The surface this binder covers is a small, mostly helical patch where charged side chains lie beside leucine, methionine and isoleucine. It belongs to a Paenibacillus transcriptional regulator with an XRE-family helix-turn-helix domain, and the sequence used here may be just one domain of that protein.

Target: MNATPAYLKNTLRSLRVRLGLSQKDAAKMLGISDATLRIWEEDSTKISQKKVWEIERIYYTKQDFIFFGPESAFSEILQRQAVLDKN

The binder is a nanobody of 121 residues, with variable loops called CDR1, CDR2 and CDR3.

Starting design: QVQLVESGGGLVQAGGSLRLSCAASGFTVSSYNMYWYRQAPGKEREWVAAILKLRGITRYADSVKGRFTISRDNAKNTVYLQMNSLKPEDTAVYYCNVTIKGRGGAEIDYWGQGTQVTVSA

The predicted pose of the binder on its target:
Amino acid sequence: MNATPAYLKNTLRSLRVRLGLSQKDAAKMLGISDATLRIWEEDSTKISQKKVWEIERIYYTKQDFIFFGPESAFSEILQRQAVLDKN
Amino acid sequence: QVQLVESGGGLVQAGGSLRLSCAASGFTVSSYNMYWYRQAPGKEREWVAAILKLRGITRYADSVKGRFTISRDNAKNTVYLQMNSLKPEDTAVYYCNVTIKGRGGAEIDYWGQGTQVTVSA
């Protein structure tokens, strides 16, 4: 349903790193614990909509361009899309 | 040797402005992410603003966006918080904060003593 191609999306981990933020620093700005952010970066499926809006503001990225789901699944999704685009 | 000293707090009427200063020693402010926090009586300390070492990118809590501006003066090794359109809800002790990697690799949080801001209705 999300029209944004996977190759245009970023995981929470990648968005944090491109700003030069440690997990501790990002957690400070998101108003959550380090542990919560680590959980979200491993699997971002269950983040409330209110916190998604804060993520958009802090990472300066619209949710349409954020991958929500298990981090481990993201590379598989990208590879599948790359195969389809070659055809 | 790392020290943060806040100043510039005071009593101001609603709608007024104040500029807080955070004078840093023992490290270079442009080499670290620098933060302002505040704590109102009976509330948890909350993040207010950040200025990142990455090109001085700034970020703000939603409650202060558009009213507060964080900046730094590298020559004076000082971080500022310009607070405009102040509201009684902004009444708090304001703290400057940095995290620096110490000897042995542990990250150490440094806080200033805080400066009181009181906004009267």

Residues are numbered sequentially along each chain, with no antibody numbering scheme. Every structure and outcome here is computed, and none has been confirmed by experiment. Each variant is compared with the parent sequence, meaning the best design up to that point.

The first variant has aspartate in place of Arg59, a CDR2 residue that lies against the target's Met29 and Ile58 and hydrogen bonds to the Ile58 backbone. Under this replacement, the predicted affinity moves sharply downward, and the binder can no longer be placed with confidence. Aspartate probably lacks the reach to cover those hydrophobic side chains, and it cannot donate a hydrogen bond as arginine does.

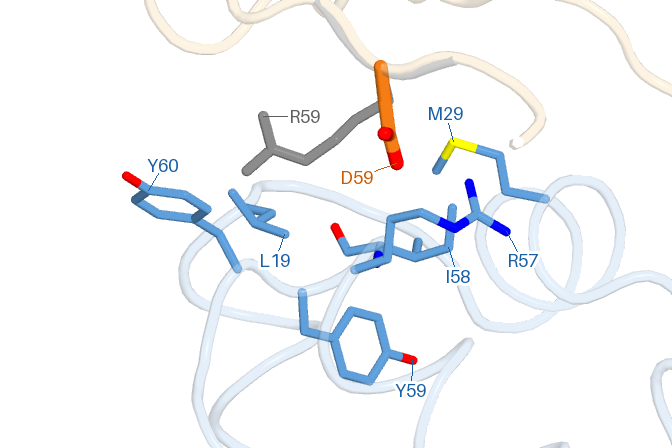
Aspartate in place of Arg59, laid onto the parent's pose near target Met29 and Ile58, with the old side chain gray, the new one orange and target residues blue. Throughout, dashed lines are the polar contacts of just the one model drawn; some don't hold up in repeat predictions, and the text doesn't count them.

Next comes glycine in place of Asp109, which reaches from CDR3 to form salt bridges with the target's Lys24 and Lys28. Modelled in complex with the target, this variant is seemingly a far weaker binder. No reliable arrangement emerges, plausibly because glycine leaves the lysines without their negative partner.

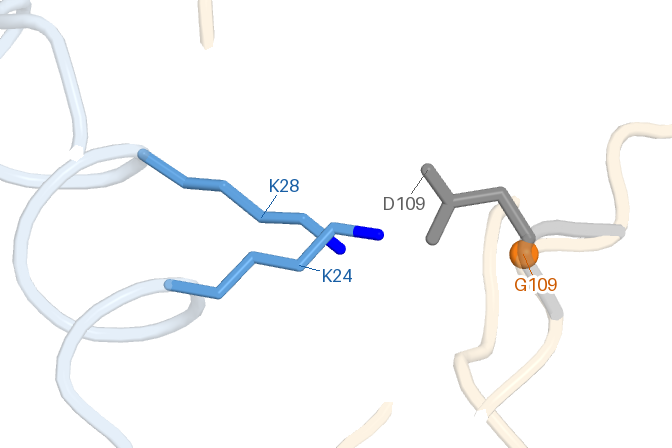
Glycine in place of Asp109, laid onto the parent's pose beside target Lys24 and Lys28.

Valine in place of Asp109 changes the same partner of those lysines. When it comes to valine, predicted binding also gets much worse, and the binder's position is uncertain. Valine is close to aspartate in size, which suggests that filling the space is no substitute for the charge.

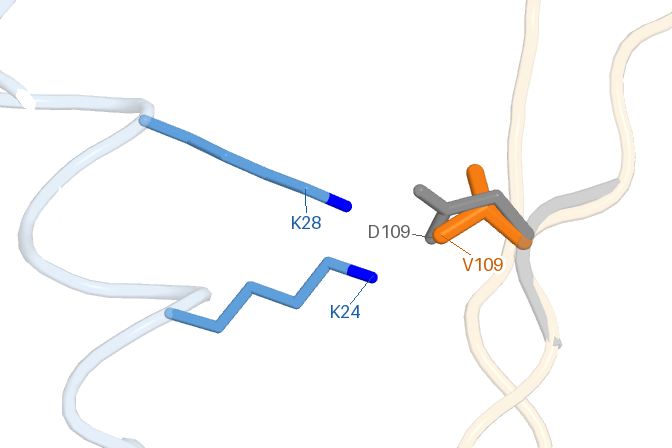
Valine in place of Asp109, laid onto the parent's pose beside target Lys24 and Lys28.

One variant combines glycine in place of Arg55 in CDR2 with tyrosine in place of Gly104 and valine in place of Ile108 in CDR3. None of the old residues is in regular contact with the target. Due to these replacements, the modelled interaction is reinforced, and this becomes the parent sequence. The new residues make no lasting contact either, so the contacts neither explain the gain nor say which replacement supplies it.

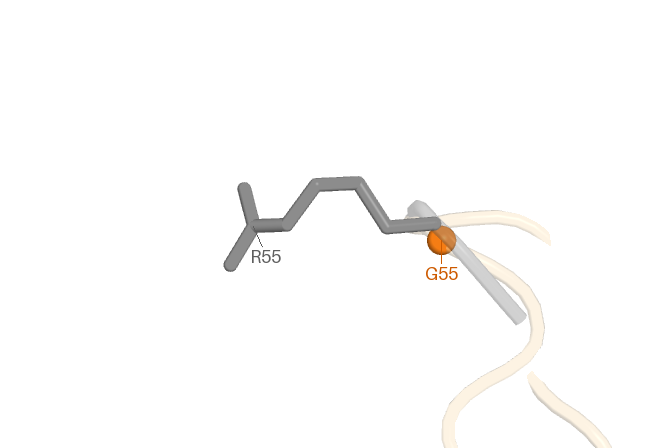
Glycine in place of Arg55, with no target residue near enough to draw.

In CDR1, asparagine goes in place of Tyr35, which rests against the target's Asp25, Lys28 and Met29 and hydrogen bonds to Asp25. According to the structural model, this greatly decreases binding, leaving no dependable picture of the complex. Asparagine can still form hydrogen bonds, so the likelier loss is the broad face of the ring.

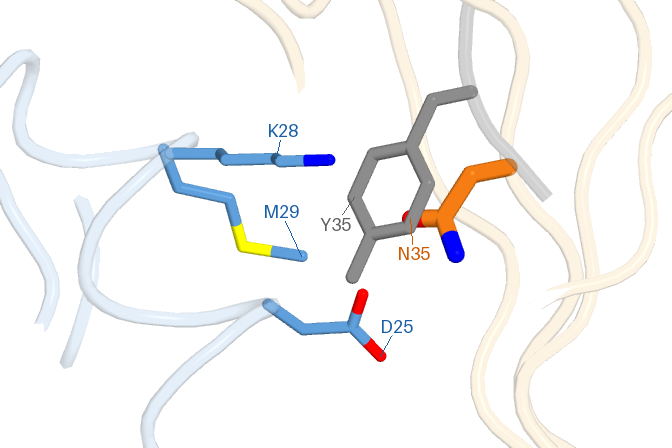
Asparagine in place of Tyr35, with target Asp25, Lys28 and Met29.

Arginine in place of Ala106 alters a CDR3 position that has no consistent contact with the target. Under this replacement, the predicted affinity moves upward, and Arg106 joins the parent sequence. The arginine finds no steady partner, so although the gain belongs to this one change, its contacts offer no reason for it.

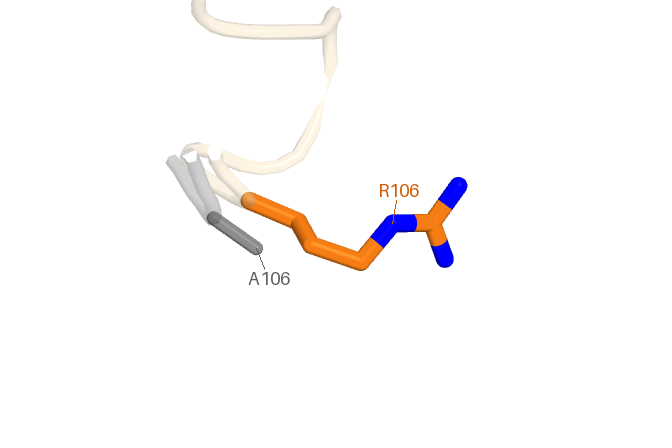
Arginine in place of Ala106, with no target residue close enough to show.

The next variant carries arginine in place of Lys53, serine in place of Thr99 and serine in place of Glu107. Lys53 in CDR2 only grazes the target's Gly20. In CDR3, Thr99 and Glu107 lie against target Lys24, and Thr99 hydrogen bonds to target Lys28. The modelled variant is seemingly a much weaker binder.

Arg53 and Ser107 keep no regular contact, and Ser99 just brushes target Lys24 and Asp25. The binder's Asn33 leaves target Asp25 for the backbone of Gly20, its Tyr35 comes off target Lys28, and its Leu52 meets target Leu19. The binder appears to shift as its hold on the lysines loosens, though no single replacement can be blamed.

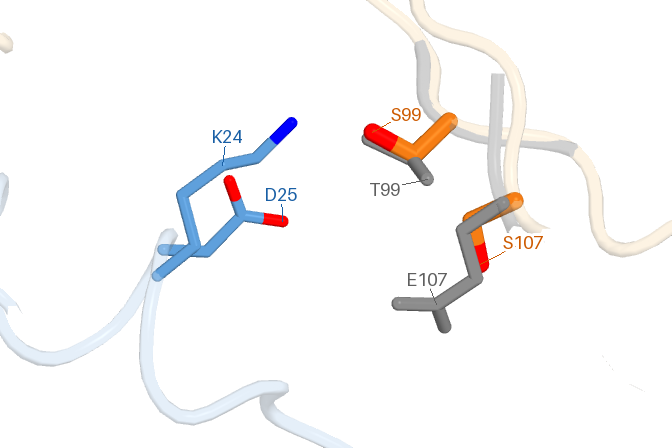
Serines in place of Thr99 and Glu107 near target Lys24 and Asp25, with the parent laid onto the new pose.

Another variant has leucine in place of Ala50, methionine in place of Arg59 and phenylalanine in place of Asp109. Ala50 in CDR2 touches target Met29, Arg59 covers target Met29 and Ile58, and Asp109 pairs with the target's lysines. For this combination, predicted binding gets far worse, with no trustworthy placement. Added hydrophobic bulk seems a poor exchange for the salt bridges and the arginine's hydrogen bond, but the effects cannot be separated.

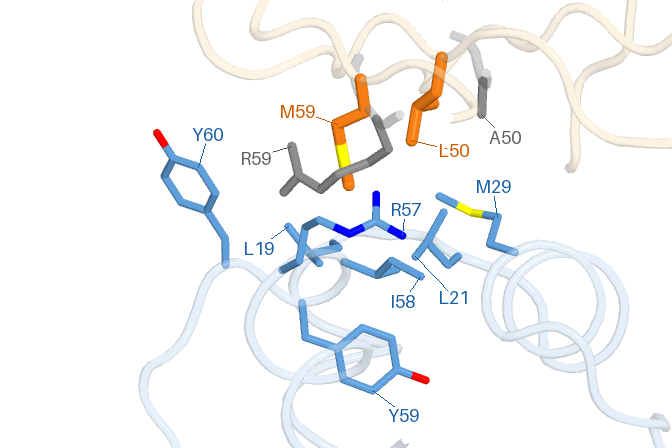
Methionine in place of Arg59 and leucine in place of Ala50, with target residues including Leu21, Met29 and Ile58.

Tyrosine in place of Asp109 again changes the residue that bridges target Lys24 and Lys28. Due to this replacement, the predicted interaction is undermined, though by less than glycine or valine cost the starting design. Tyr109 leans on target Lys24 and hydrogen bonds to target Asp25. Meanwhile the binder's Asn33 trades Asp25 for the target's Gly20 backbone, and its Tyr35 loses touch with target Lys28. A ring with a polar tip may recover part of what the charge provides.

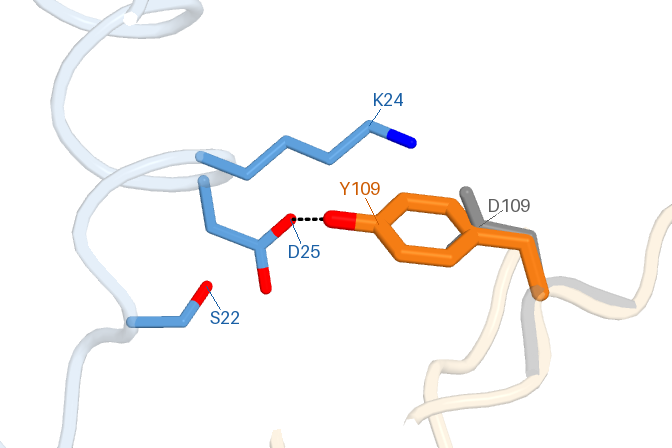
Tyrosine in place of Asp109 near target Ser22, Lys24 and Asp25, with the parent laid onto the new pose.

Leucine in place of Ala50 now comes with glutamine in place of Asn97 and serine in place of Asp109. Ala50 sits against target Met29, while Asn97 in CDR3 hydrogen bonds to target Lys28, one of the lysines held by Asp109. According to the structural model, the set strongly decreases binding, and the complex is poorly defined. Losing the aspartate could be enough, so little can be concluded about the other replacements.

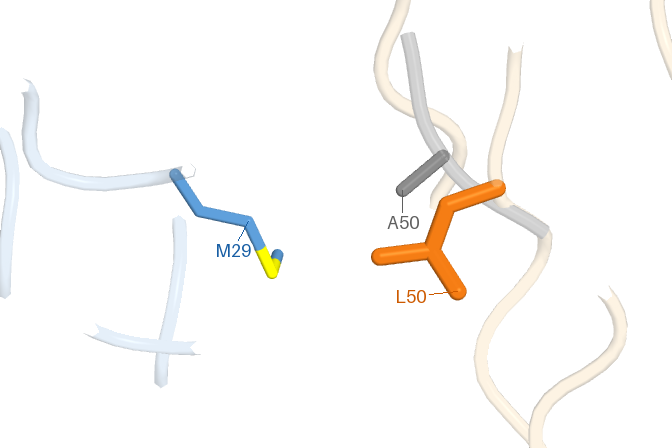
Leucine in place of Ala50, beside target Met29.

Arginine in place of Gly55 restores the starting residue at a position with no steady hold on the target. Under this reversal, the predicted affinity hardly moves, and the parent sequence keeps glycine. Arginine again finds no partner, which suggests that position 55 contributes little to the earlier gain.

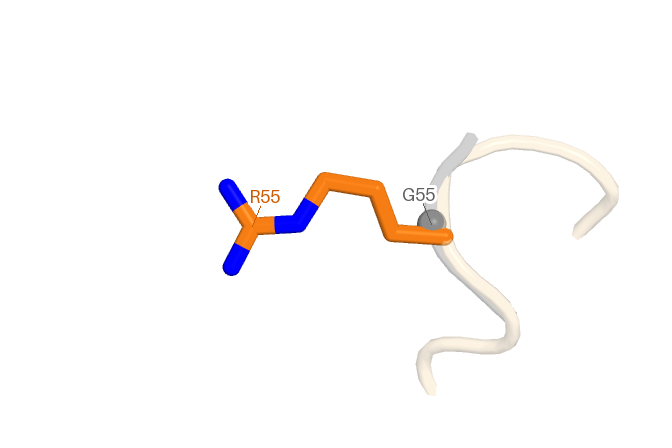
Arginine in place of Gly55, with no target residue within drawing range.

The following variant has serine in place of Val29, serine in place of Thr99 and glutamate in place of Lys101. Of these binder residues, only Thr99 consistently meets the target, at Lys24 and Lys28. Modelled in the complex, the variant is seemingly a far weaker binder. Ser99 only skims target Lys24 and Asp25, without the hydrogen bond to Lys28, and the other new residues stay out of regular contact. Threonine's methyl group may help seat its side chain, although indirect effects on CDR1 or CDR3 from the other replacements remain possible.

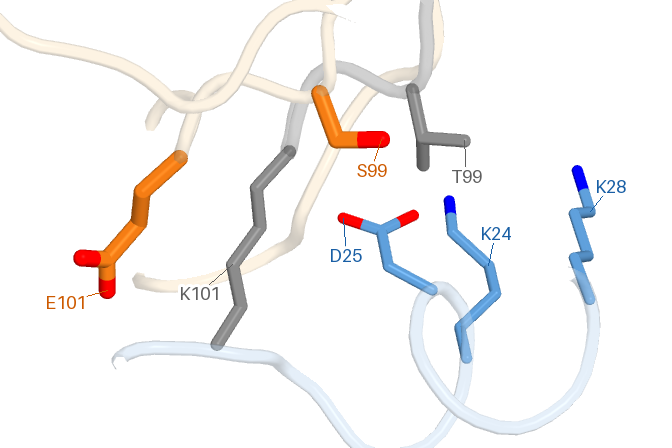
Serine in place of Thr99 and glutamate in place of Lys101, with target Lys24, Asp25 and Lys28.

Isoleucine in place of Asn33 is combined with proline in place of Lys53 and glycine in place of Arg59. Asn33 in CDR1 touches and hydrogen bonds to target Asp25, Lys53 grazes target Gly20, and Arg59 spans target Met29 and Ile58. When it comes to this set, computed binding gets much worse, and the model settles on no clear placement. Removing the arginine is a plausible cause, but isoleucine also gives up a polar group, and proline may distort CDR2.

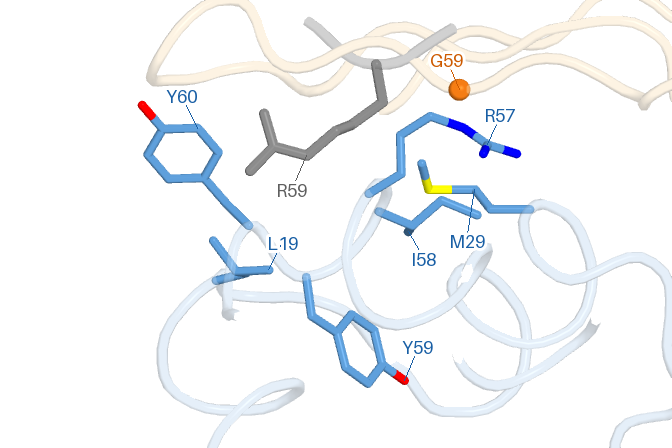
Glycine in place of Arg59, with target residues including Met29, Arg57 and Ile58.

Then come glutamine in place of Asn33, glycine in place of Tyr35 and lysine in place of Leu54. Asn33 and Tyr35 share target Asp25, the ring also covers target Lys28 and Met29, and Leu54 in CDR2 meets target Leu19. Due to these changes, the predicted interaction is severely undermined, and its geometry is uncertain. The missing ring would fit the earlier result at position 35, though the other replacements may add to the loss.

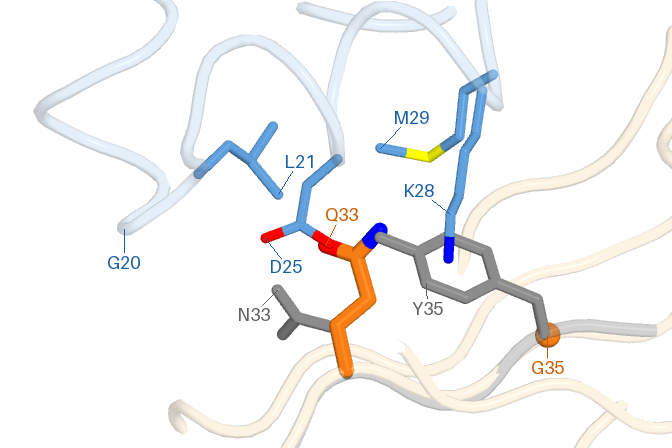
Glutamine in place of Asn33 and glycine in place of Tyr35, laid onto the parent's pose near target Asp25, Lys28 and Met29.

Isoleucine in place of Val108 brings back another starting residue, where the valine has no regular target contact. According to the structural model, this leaves binding essentially unaffected, and valine stays. Isoleucine makes no lasting contact either. With the reversals at 55 and 108 each about neutral, Tyr104 becomes the likeliest source of their shared gain, but it has not been tested alone.

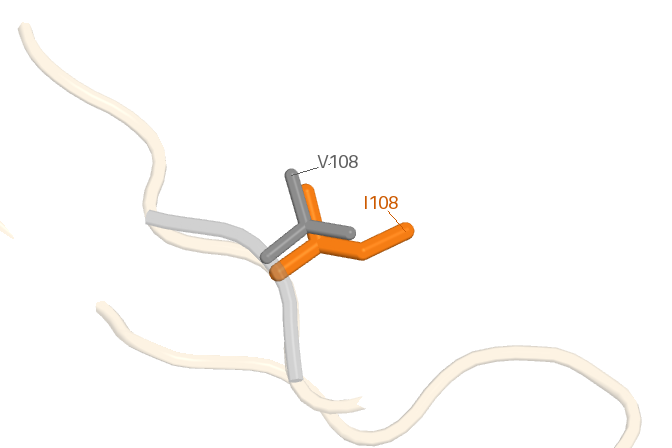
Isoleucine in place of Val108, with no target residue near enough to appear.

A further variant has aspartate in place of Tyr35, asparagine in place of Arg59 and tryptophan in place of Asn97. Between them, the old residues contact the target's Asp25, Lys28, Met29 and Ile58. Under these replacements, the predicted affinity moves steeply downward, and no convincing complex forms in the model. Each could contribute: aspartate brings a negative charge toward target Asp25, asparagine lacks arginine's length, and tryptophan may crowd target Lys28.

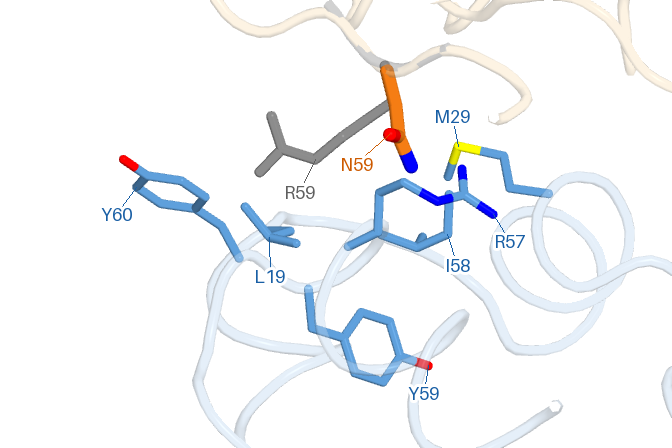
Asparagine in place of Arg59, laid onto the parent's pose near target Met29 and Ile58.

Phenylalanine in place of Tyr35 removes just the hydroxyl from the residue that hydrogen bonds to target Asp25 and lies across Asp25, Lys28 and Met29. Modelled with the target, this variant is seemingly a stronger binder, and it becomes the parent sequence.

Phe35 covers the same residues without the hydrogen bond. Elsewhere, the binder's Asn33 sits less snugly against target Asp25, and its Glu107 comes near the like charge of target Asp34, neither an obvious benefit. The ring therefore seems to be what matters. A hydroxyl has to shed water to enter an interface, and here its hydrogen bond may not repay that cost.

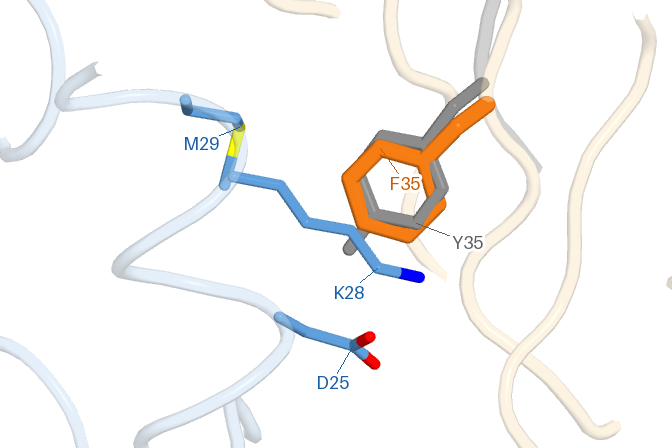
Phenylalanine in place of Tyr35, with target Asp25, Lys28 and Met29.

Tyrosine in place of Phe35 is then combined with asparagine in place of Leu54 and serine in place of Thr99. In the parent sequence, the ring covers target Asp25, Lys28 and Met29, Leu54 touches target Leu19, and Thr99 meets the target's lysines. With this combination, predicted binding gets far worse.

Tyr35 regains its hydrogen bond and Ser99 this time keeps threonine's contacts, but Asn54 only brushes target Leu19 and Gly20. The binder's Glu107 is no longer close to target Asp34. The drop is larger than undoing the phenylalanine should cause, so weaker hydrophobic contact at 54 or the smaller side chain at 99 probably contributes.

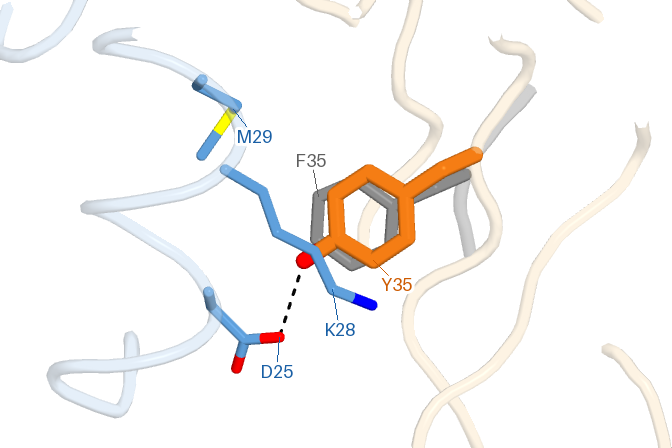
Tyrosine in place of Phe35, with target Asp25, Lys28 and Met29.

Tyrosine in place of Phe35 also appears with isoleucine in place of Leu54 and proline in place of Gly55. Phe35 and Leu54 make the contacts just described, while Gly55 has no steady partner. Due to these replacements, the modelled interaction is heavily undermined.

Tyr35 again hydrogen bonds to target Asp25, Ile54 still reaches target Leu19, and Pro55 makes no regular contact. The binder's Asn33 gains a hydrogen bond to the target's Gly20 backbone, and its Glu107 leaves the vicinity of target Asp34 and bonds to target Ser22. These contacts do not explain the large loss. One possibility is that a branched residue followed by proline strains CDR2.

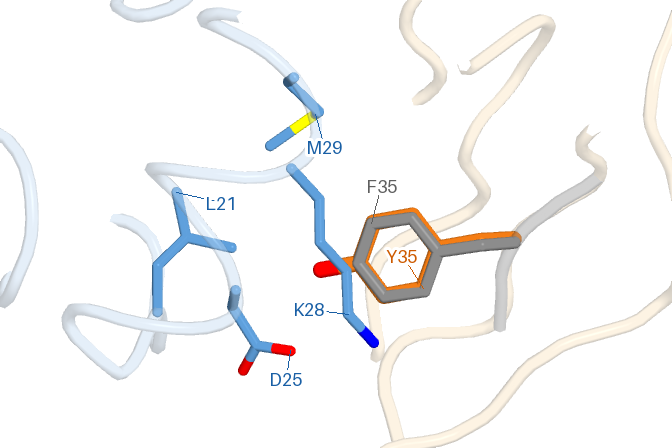
Tyrosine in place of Phe35, with target Leu21, Asp25, Lys28 and Met29.

The best design overall carries phenylalanine in place of Tyr35, glycine in place of Arg55, tyrosine in place of Gly104, arginine in place of Ala106 and valine in place of Ile108. It is predicted to bind far better than the starting design, and its interface is modelled with confidence.

Final design: QVQLVESGGGLVQAGGSLRLSCAASGFTVSSYNMFWYRQAPGKEREWVAAILKLGGITRYADSVKGRFTISRDNAKNTVYLQMNSLKPEDTAVYYCNVTIKGRYGREVDYWGQGTQVTVSA

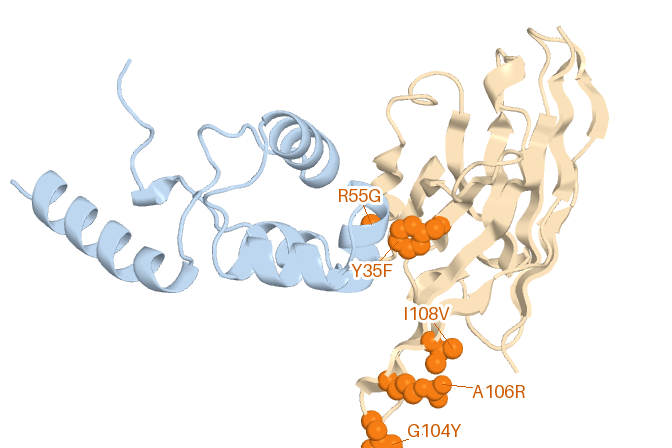
The whole final complex, with the target pale blue, the binder pale orange and the side chains that differ from the start as orange spheres.

The predictions favor a binder that meets the target's Lys24 and Lys28 with a negative charge at position 109, supported by hydrogen bonds from Asn97 and Thr99. They favor an aromatic ring at 35, phenylalanine ahead of tyrosine, over target Asp25, Lys28 and Met29. At 59 they favor arginine, which can both cover target Met29 and Ile58 and bond to the backbone there. Around this core, the binder's Asn33 bonds to target Asp25, and its Leu52 and Leu54 meet target Leu21 and Leu19. The framework residues Tyr37, Trp47, Tyr60 and Asp62 also make contact, but are never varied. Arg106, and perhaps Tyr104, help for reasons the contacts do not reveal.

The clearest things to avoid are removing the charge at 109, swapping the ring at 35 for a small side chain, and putting a short acid at 59. Serine at 99, leucine at 50, proline in CDR2 and replacements at 33 or 54 also deserve caution, since every variant carrying them is predicted to bind much more weakly, though each appears only alongside other changes.